# Substitutions in a minibinder against a Rhabditida Sel1 repeat protein

The target is a Sel1 repeat protein from Rhabditida.

Target sequence: MNAEEVEKLQEERREYVKNIGIEYRYGCYEEKRADSCHLLAEYMEALEQNFKAAYTLFKQNCEERKYPKSCYKYGMYLLAGKECTPDLTKMIEPMEVACDANLKQGCRRVFPINLHLASYHY

Starting binder sequence: SDREELERLLIELAELNVKLGKVFSEIQKTGGEDNYELVKEAERVLDEISDVLDEIAEVKERM

Modelled complex:
């Protein structure tokens, strides 16, 4: 392949990636699908490195739609204090949603954090 | 004995709980920036607590 052919393939790839983002935005905002909103947040995080927008969408998708994967991500943002104040108390409910849906990592966070908070709050 | 093992595990759990509290206190002081190592430590401590809780459950089943 010559340089002109390589550049054309790279442009097609960039356009394909942009179209995926458009599809996720449509699925999330127009069709109100929880799975599309989660994918859009992952797209924002990984490809756009827009952590604030990704955090906002993970949080909304968890709180409004209880989408388990979004709840796990939201809980991890709260643990890290990424785009938010760190909050172990606030991360419990999202991790419980993830655990109830058999996301193993959600379950491994719920009981240890609850035990810790009980030793300091009750 | 199973009783001695349970007592050892409960002591370990208490120590890990204190450690988690110290790590989280440090995370709060930093406001979430440049805290990659603290978050990794918090995750490590949480995993250890989960493992100790699993061991406690196993010991209690044998008793």
């Amino acid at each position: 392949m010559n340089a002109e052919e390589v550049e054309k393939l790279q442009e097609e790839r960039r356009e394909y990636v942009k179209n995926i983002g458009i599809e996720y935005r449509y699925g999330c905002y127009e069709e109100k699908r929880a799975d599309s909103c989660h994918l859009l947040a992952e797209y924002m995080e990984a490809l756009e490195q827009n952590f604030k927008a990704a955090y906002t969408l993970f949080k909304q998708n968890c709180e409004e739609r209880k989408y388990p994967k979004s709840c796990y991500k939201y809980g991890m943002y709260l643990l890290a204090g990424k785009e938010c104040t760190p909050d172990l108390t606030k991360m419990i409910e999202p991790m419980e949603v993830a655990c109830d849906a058999n996301l193993k990592q959600g379950c491994r966070r719920v009981f240890p954090i609850n035990l810790h908070l009980a030793s300091y709050h009750y | 004995s199973d009783r001695e093992e349970l007592e050892r595990l409960l002591i370990e759990l208490a120590e890990l709980n204190v450690k988690l509290g110290k790590v989280f206190s440090e995370i709060q002081k930093t406001g979430g920036e440049d805290n990659y190592e603290l978050v990794k430590e918090a995750e490590r401590v949480l995993d250890e607590i989960s493992d100790v809780l699993d061991e406690i459950a196993e010991v209690k089943e044998r008793m």

None of these binders has been made or tested, so all structures and binding effects are predictions.

## Trial 1: D47E + D51K

The first trial models D47E + D51K, which appears to impair binding. In the binder's second helix, one acidic side chain lengthens and another becomes basic. Neither the starting design nor the variant docks reliably, so contacts cannot explain the difference.

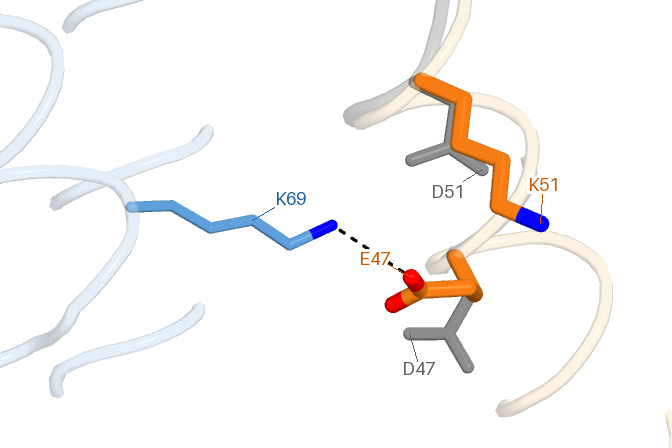
D47E + D51K near target K69, with the old binder overlaid on the new pose (old side chains gray, new ones orange, target residues blue). The close-ups each come from a single predicted structure, whose polar contacts are dashed; some don't hold up in repeat predictions, and the text doesn't count them.

## Trial 2: L46Y

L46Y is predicted to reduce affinity relative to the starting design. It replaces an aliphatic side chain in the second helix with a bulkier, more polar ring, and the binder's placement stays uncertain.

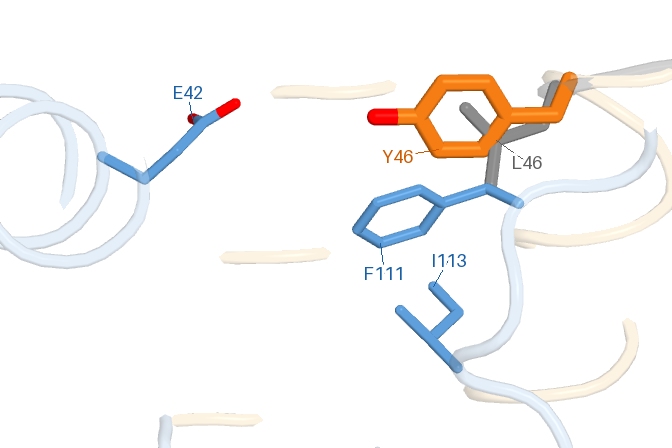
L46Y near target E42, F111 and I113, with the old binder overlaid on the new pose.

## Trial 3: F24Y + E43F

Against the target, F24Y + E43F makes for a worse predicted binder. The first helix gains a hydroxyl group, while the second trades a charge for an aromatic ring. No dependable pose emerges to show which matters.

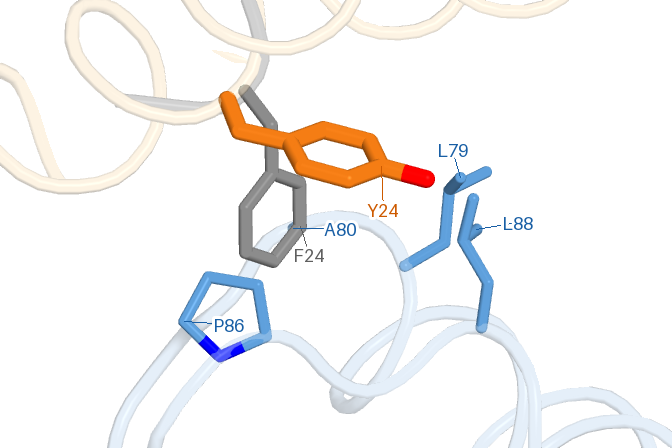
F24Y near target L79, A80, P86 and L88, with the old binder overlaid on the new pose.

## Trial 4: L20N + G32L

Modeled next is L20N + G32L, which appears to weaken binding. A hydrophobic position in the first helix turns polar, and the connecting loop loses a flexible glycine. The binding mode remains unresolved.

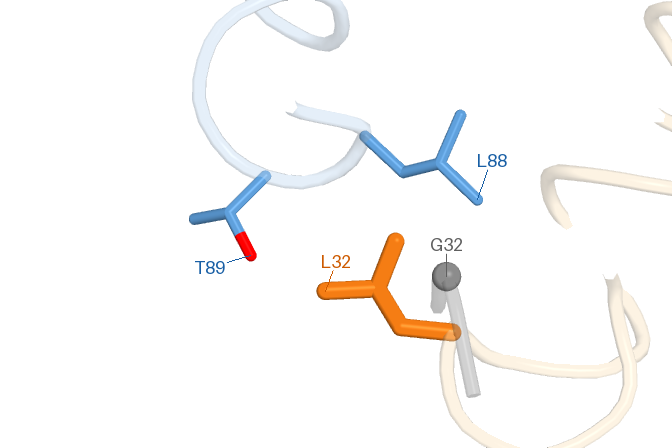
G32L near target L88 and T89, with the old binder overlaid on the new pose.

## Trial 5: L20S + S50Y

L20S + S50Y is an affinity-reducing change in the model. It puts a small polar residue in the first helix and a large aromatic one in the second, without yielding interpretable contacts.

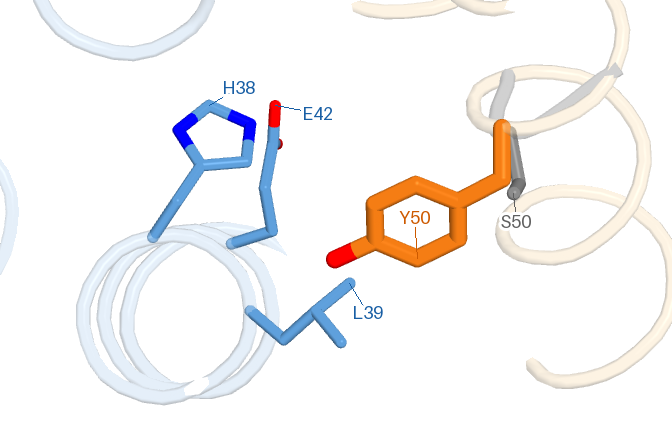
S50Y near target H38, L39 and E42, with the old binder overlaid on the new pose.

## Trial 6: E43V + I49K

E43V + I49K is expected to make a poorer binder. The second helix loses an acid and gains a lysine in place of a hydrophobic residue. The complex is too uncertain to reveal a cause.

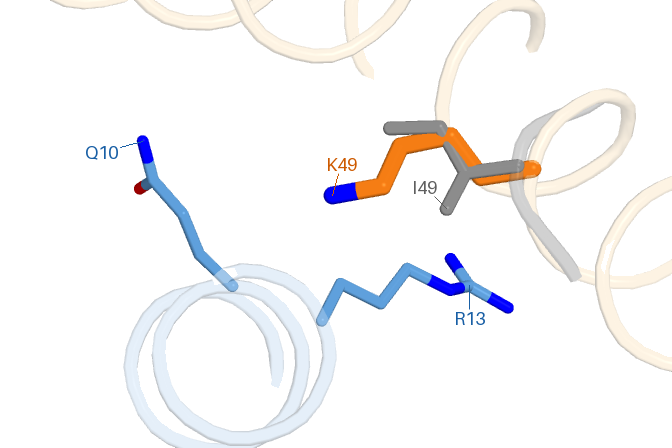
I49K near target Q10 and R13, with the old binder overlaid on the new pose.

## Trial 7: L46I + D47T

Modeling L46I + D47T suggests impaired binding. Both new side chains are beta-branched, a shape that helices generally accommodate less readily, but with no reliable pose this explanation is speculative.

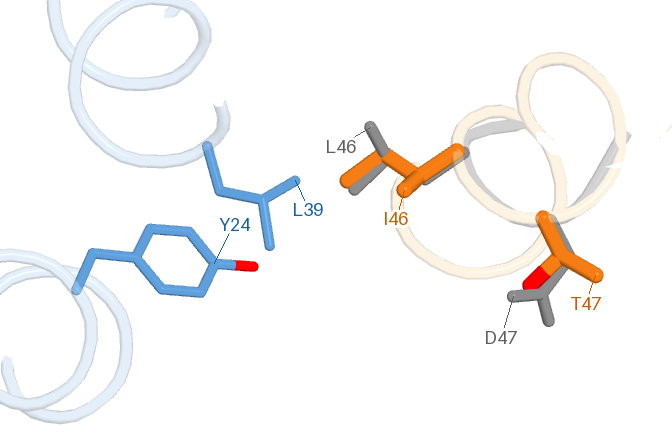
L46I + D47T near target Y24 and L39, with the old binder overlaid on the new pose.

## Trial 8: L20R

L20R lowers the predicted affinity. A long, positively charged side chain replaces leucine in the first helix, and the binder still finds no well-defined site. The starting design remains the best design so far.

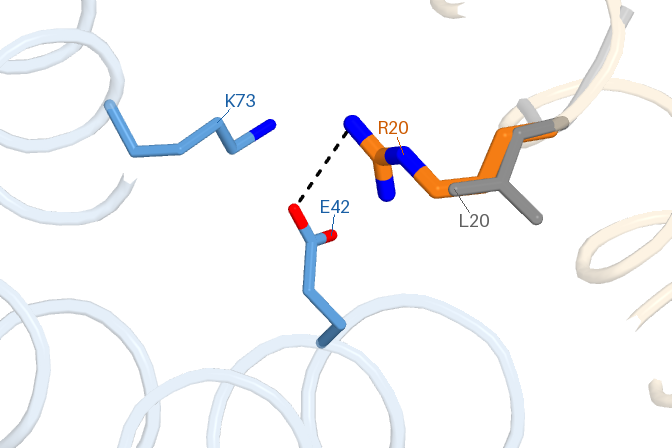
L20R near target E42 and K73, with the old binder overlaid on the new pose.

## Trial 9: F24W

F24W makes for a weaker computed binder. Enlarging this aromatic ring in the first helix leaves the docking ambiguous, so the loss cannot be traced to a contact.

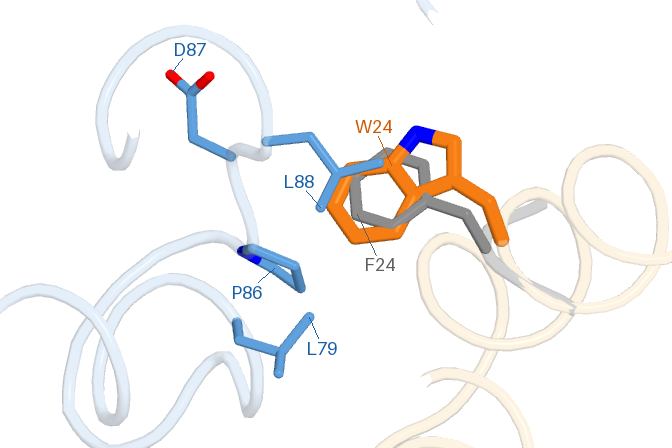
F24W with target L79, P86, D87 and L88.

## Trial 10: L20F

The substitution modeled here is L20F, and it appears to enhance binding greatly. The previously unplaced binder now adopts a well-defined pose, with F20 in its first helix resting against target L79, L88 and H116.

A broad, nonpolar ring probably fills this largely hydrophobic patch better than leucine does. That reading also fits the poorer results with arginine, asparagine and serine, although the last two came with other substitutions. L20F is carried forward as the best design so far.

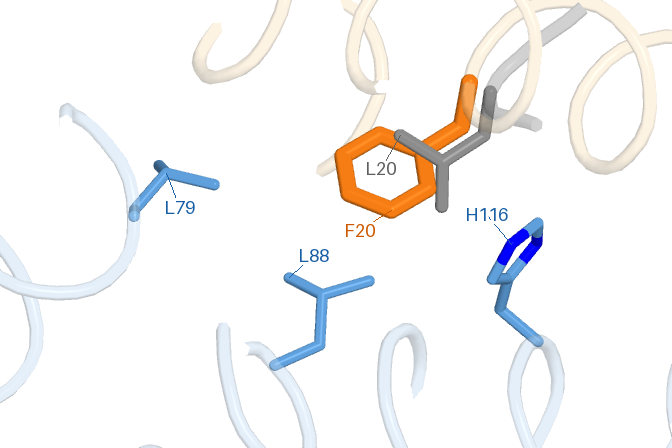
L20F with target L79, L88 and H116.

## Trial 11: L13D + S50D

L13D + S50D sharply reduces predicted affinity relative to the L20F design. Before the change, L13 in the first helix contacts target L115, and S50 in the second lies against target R108 and hydrogen-bonds to it. Afterward, the defined pose is lost.

Placing a charge against a leucine is plausibly costly. Aspartate at position 50 might be expected to suit the arginine, but its effect cannot be separated from that of L13D.

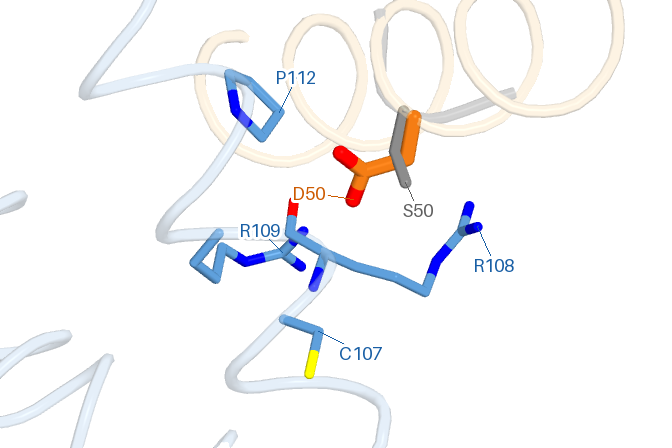
S50D near target C107, R108, R109 and P112, with the variant overlaid on the earlier design's pose.

## Trial 12: F24Y + L46Y

F24Y + L46Y makes for a much worse predicted binder. In the best design so far, F24 nestles against target L79, P86 and L88, while L46 meets target I113. The variant no longer docks convincingly.

These nonpolar surfaces may tolerate added bulk or hydroxyl groups poorly. This fits the earlier losses with L46Y and F24W alone, though neither tyrosine is isolated here.

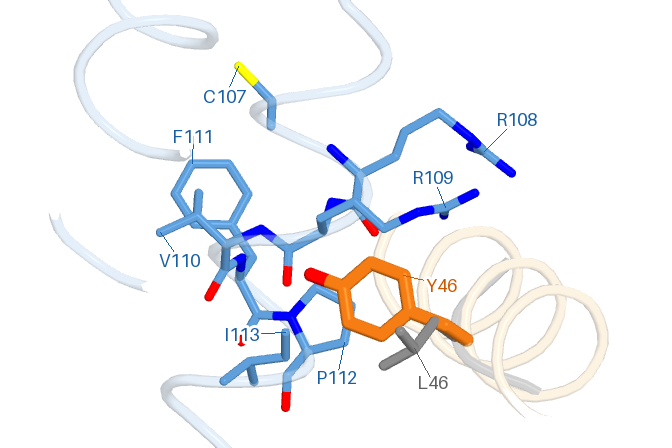
L46Y near target R109, F111, P112 and I113, with the variant overlaid on the earlier design's pose.

## Trial 13: E26K + E43D

When E26K + E43D is modeled, binding appears essentially unaffected. Position 26 in the first helix has no persistent target contact with either charge. In the second helix, E43 lies against target M76, whereas the shorter D43 forms a salt bridge with target R109, which binder L46 now also touches. The gains and loss may offset each other, and the pair is not retained.

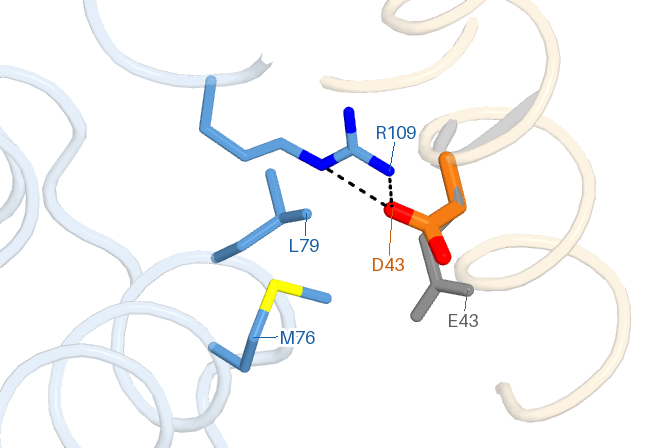
E43D with target M76, L79 and R109.

## Trial 14: I27R + I49P

I27R + I49P is predicted to cut affinity severely. I27 in the first helix and I49 in the second had contacted target A80 and P112, respectively, and the variant has no reliable pose. Arginine brings charge to a small nonpolar contact, and proline tends to disrupt a helix, so either could be responsible.

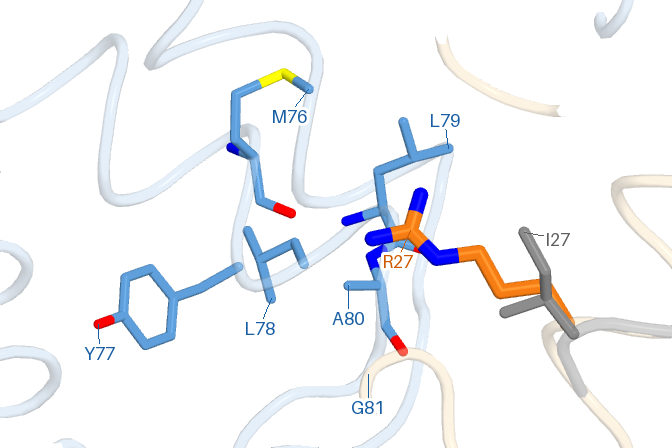
I27R near target M76, L79, A80 and G81, with the variant overlaid on the earlier design's pose.

## Trial 15: I11R + S50A

Against the target, I11R + S50A makes for a better predicted binder. Position 11 in the first helix has no lasting target contact before or after. A50 stays against target R108 but lacks serine's hydrogen bond, which therefore seems dispensable.

Alanine may stabilize the second helix, and arginine may suit an exposed position better than isoleucine, but neither can be credited separately. Both join L20F in the best design so far.

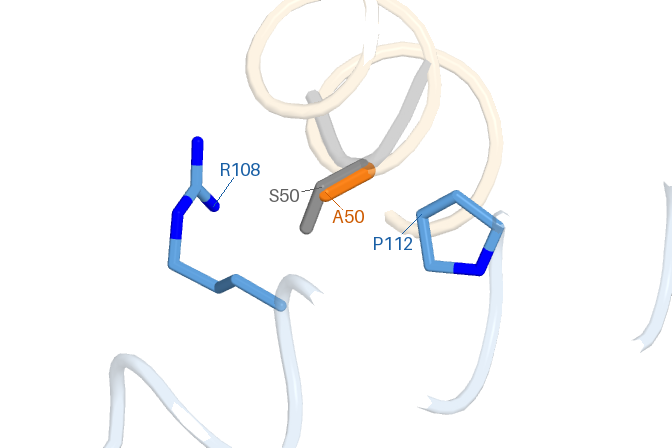
S50A with target R108 and P112.

## Trial 16: G31P + I49M

The model of G31P + I49M indicates roughly unchanged binding. In the binder's loop, G31 only grazes target G81, whereas P31 sits against target G81 and P86, and neighboring G32 gains a backbone-to-backbone hydrogen bond with G81. M49 keeps isoleucine's contact with target P112, and binder L53 now reaches that proline too.

However, F20 loses a contact with target I113, which may cancel these gains. The pair is not carried forward.

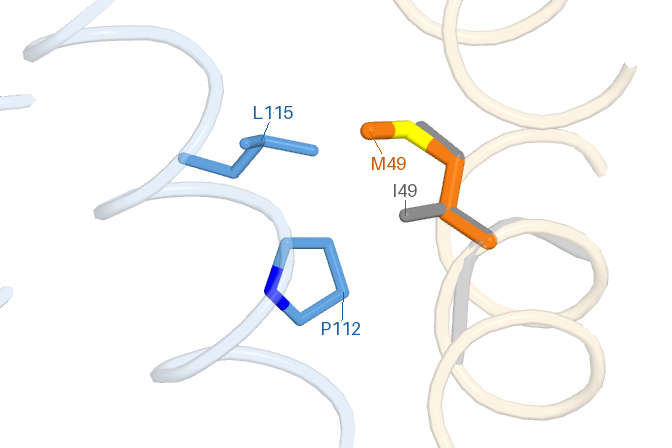
I49M, from the G31P + I49M variant, with target P112 and L115.

## Trial 17: V23I + I49M

V23I + I49M is an affinity-enhancing change in the prediction. Position 23 in the first helix makes no consistent target contact as valine or isoleucine. M49 again preserves the contact with target P112. Elsewhere in the binder, L53 gains a contact with P112 and F24 gains one with target Y122.

The L53 contact appears in both methionine variants, suggesting that this flexible side chain helps the second helix settle. I23 may adjust the binder's internal packing, but neither substitution is tested alone. Both are kept.

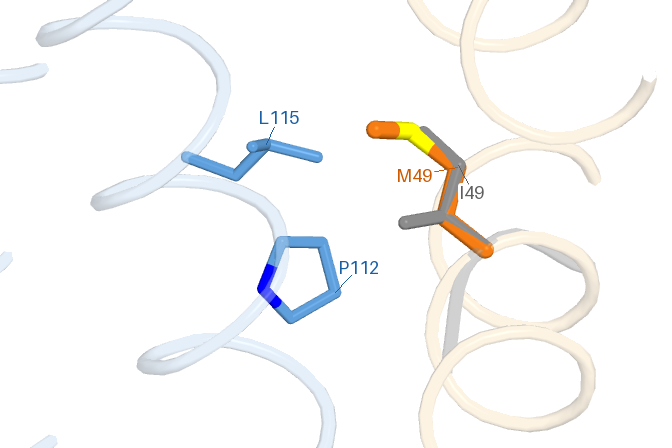
I49M, from the V23I + I49M variant, with target P112 and L115.

## The final design

The best design overall carries I11R + L20F + V23I + I49M + S50A. It has a confidently modeled interface and is predicted to bind far better than the starting design.

Final binder sequence: SDREELERLLRELAELNVKFGKIFSEIQKTGGEDNYELVKEAERVLDEMADVLDEIAEVKERM

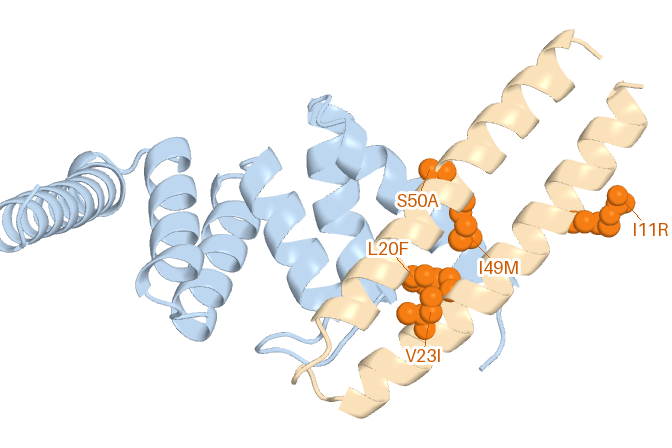
The final complex, with the target pale blue, the binder pale orange and side chains that differ from the start as orange spheres.

## What the predictions favor against this target

The predictions favor a hydrophobic center built on two binder phenylalanines. F20, the only substitution to bring a large gain by itself, contacts target L79, L88, I113 and H116. F24 covers target L79, P86, L88 and Y122.

Nonaromatic, nonpolar side chains suit the surrounding surface. Binder L13 meets target L115, V18 meets Y120, I27 and V39 meet A80, and L46 meets I113. Binder M49 and L53 share target P112, with L53 also reaching F111, while the small A50 fits against target R108.

Polar groups complete the modeled interface. Binder D47, D51 and D54 form salt bridges with target R108, and D47 also pairs with R109 and hydrogen-bonds to Q105, so acids look appropriate here. Binder N17 hydrogen-bonds to target H116 and S119, and N35 to the backbone of A80. Most of these contacts are not probed by substitution in a docked design.

The predictions disfavor polar or charged residues at binder position 20, larger aromatics at 24 and 46, and bringing more contacts at one site at the expense of others. On the weaker evidence of paired substitutions, they also argue against charges at 13 and 27, lysine or proline at 49, and reversing the charge at 51.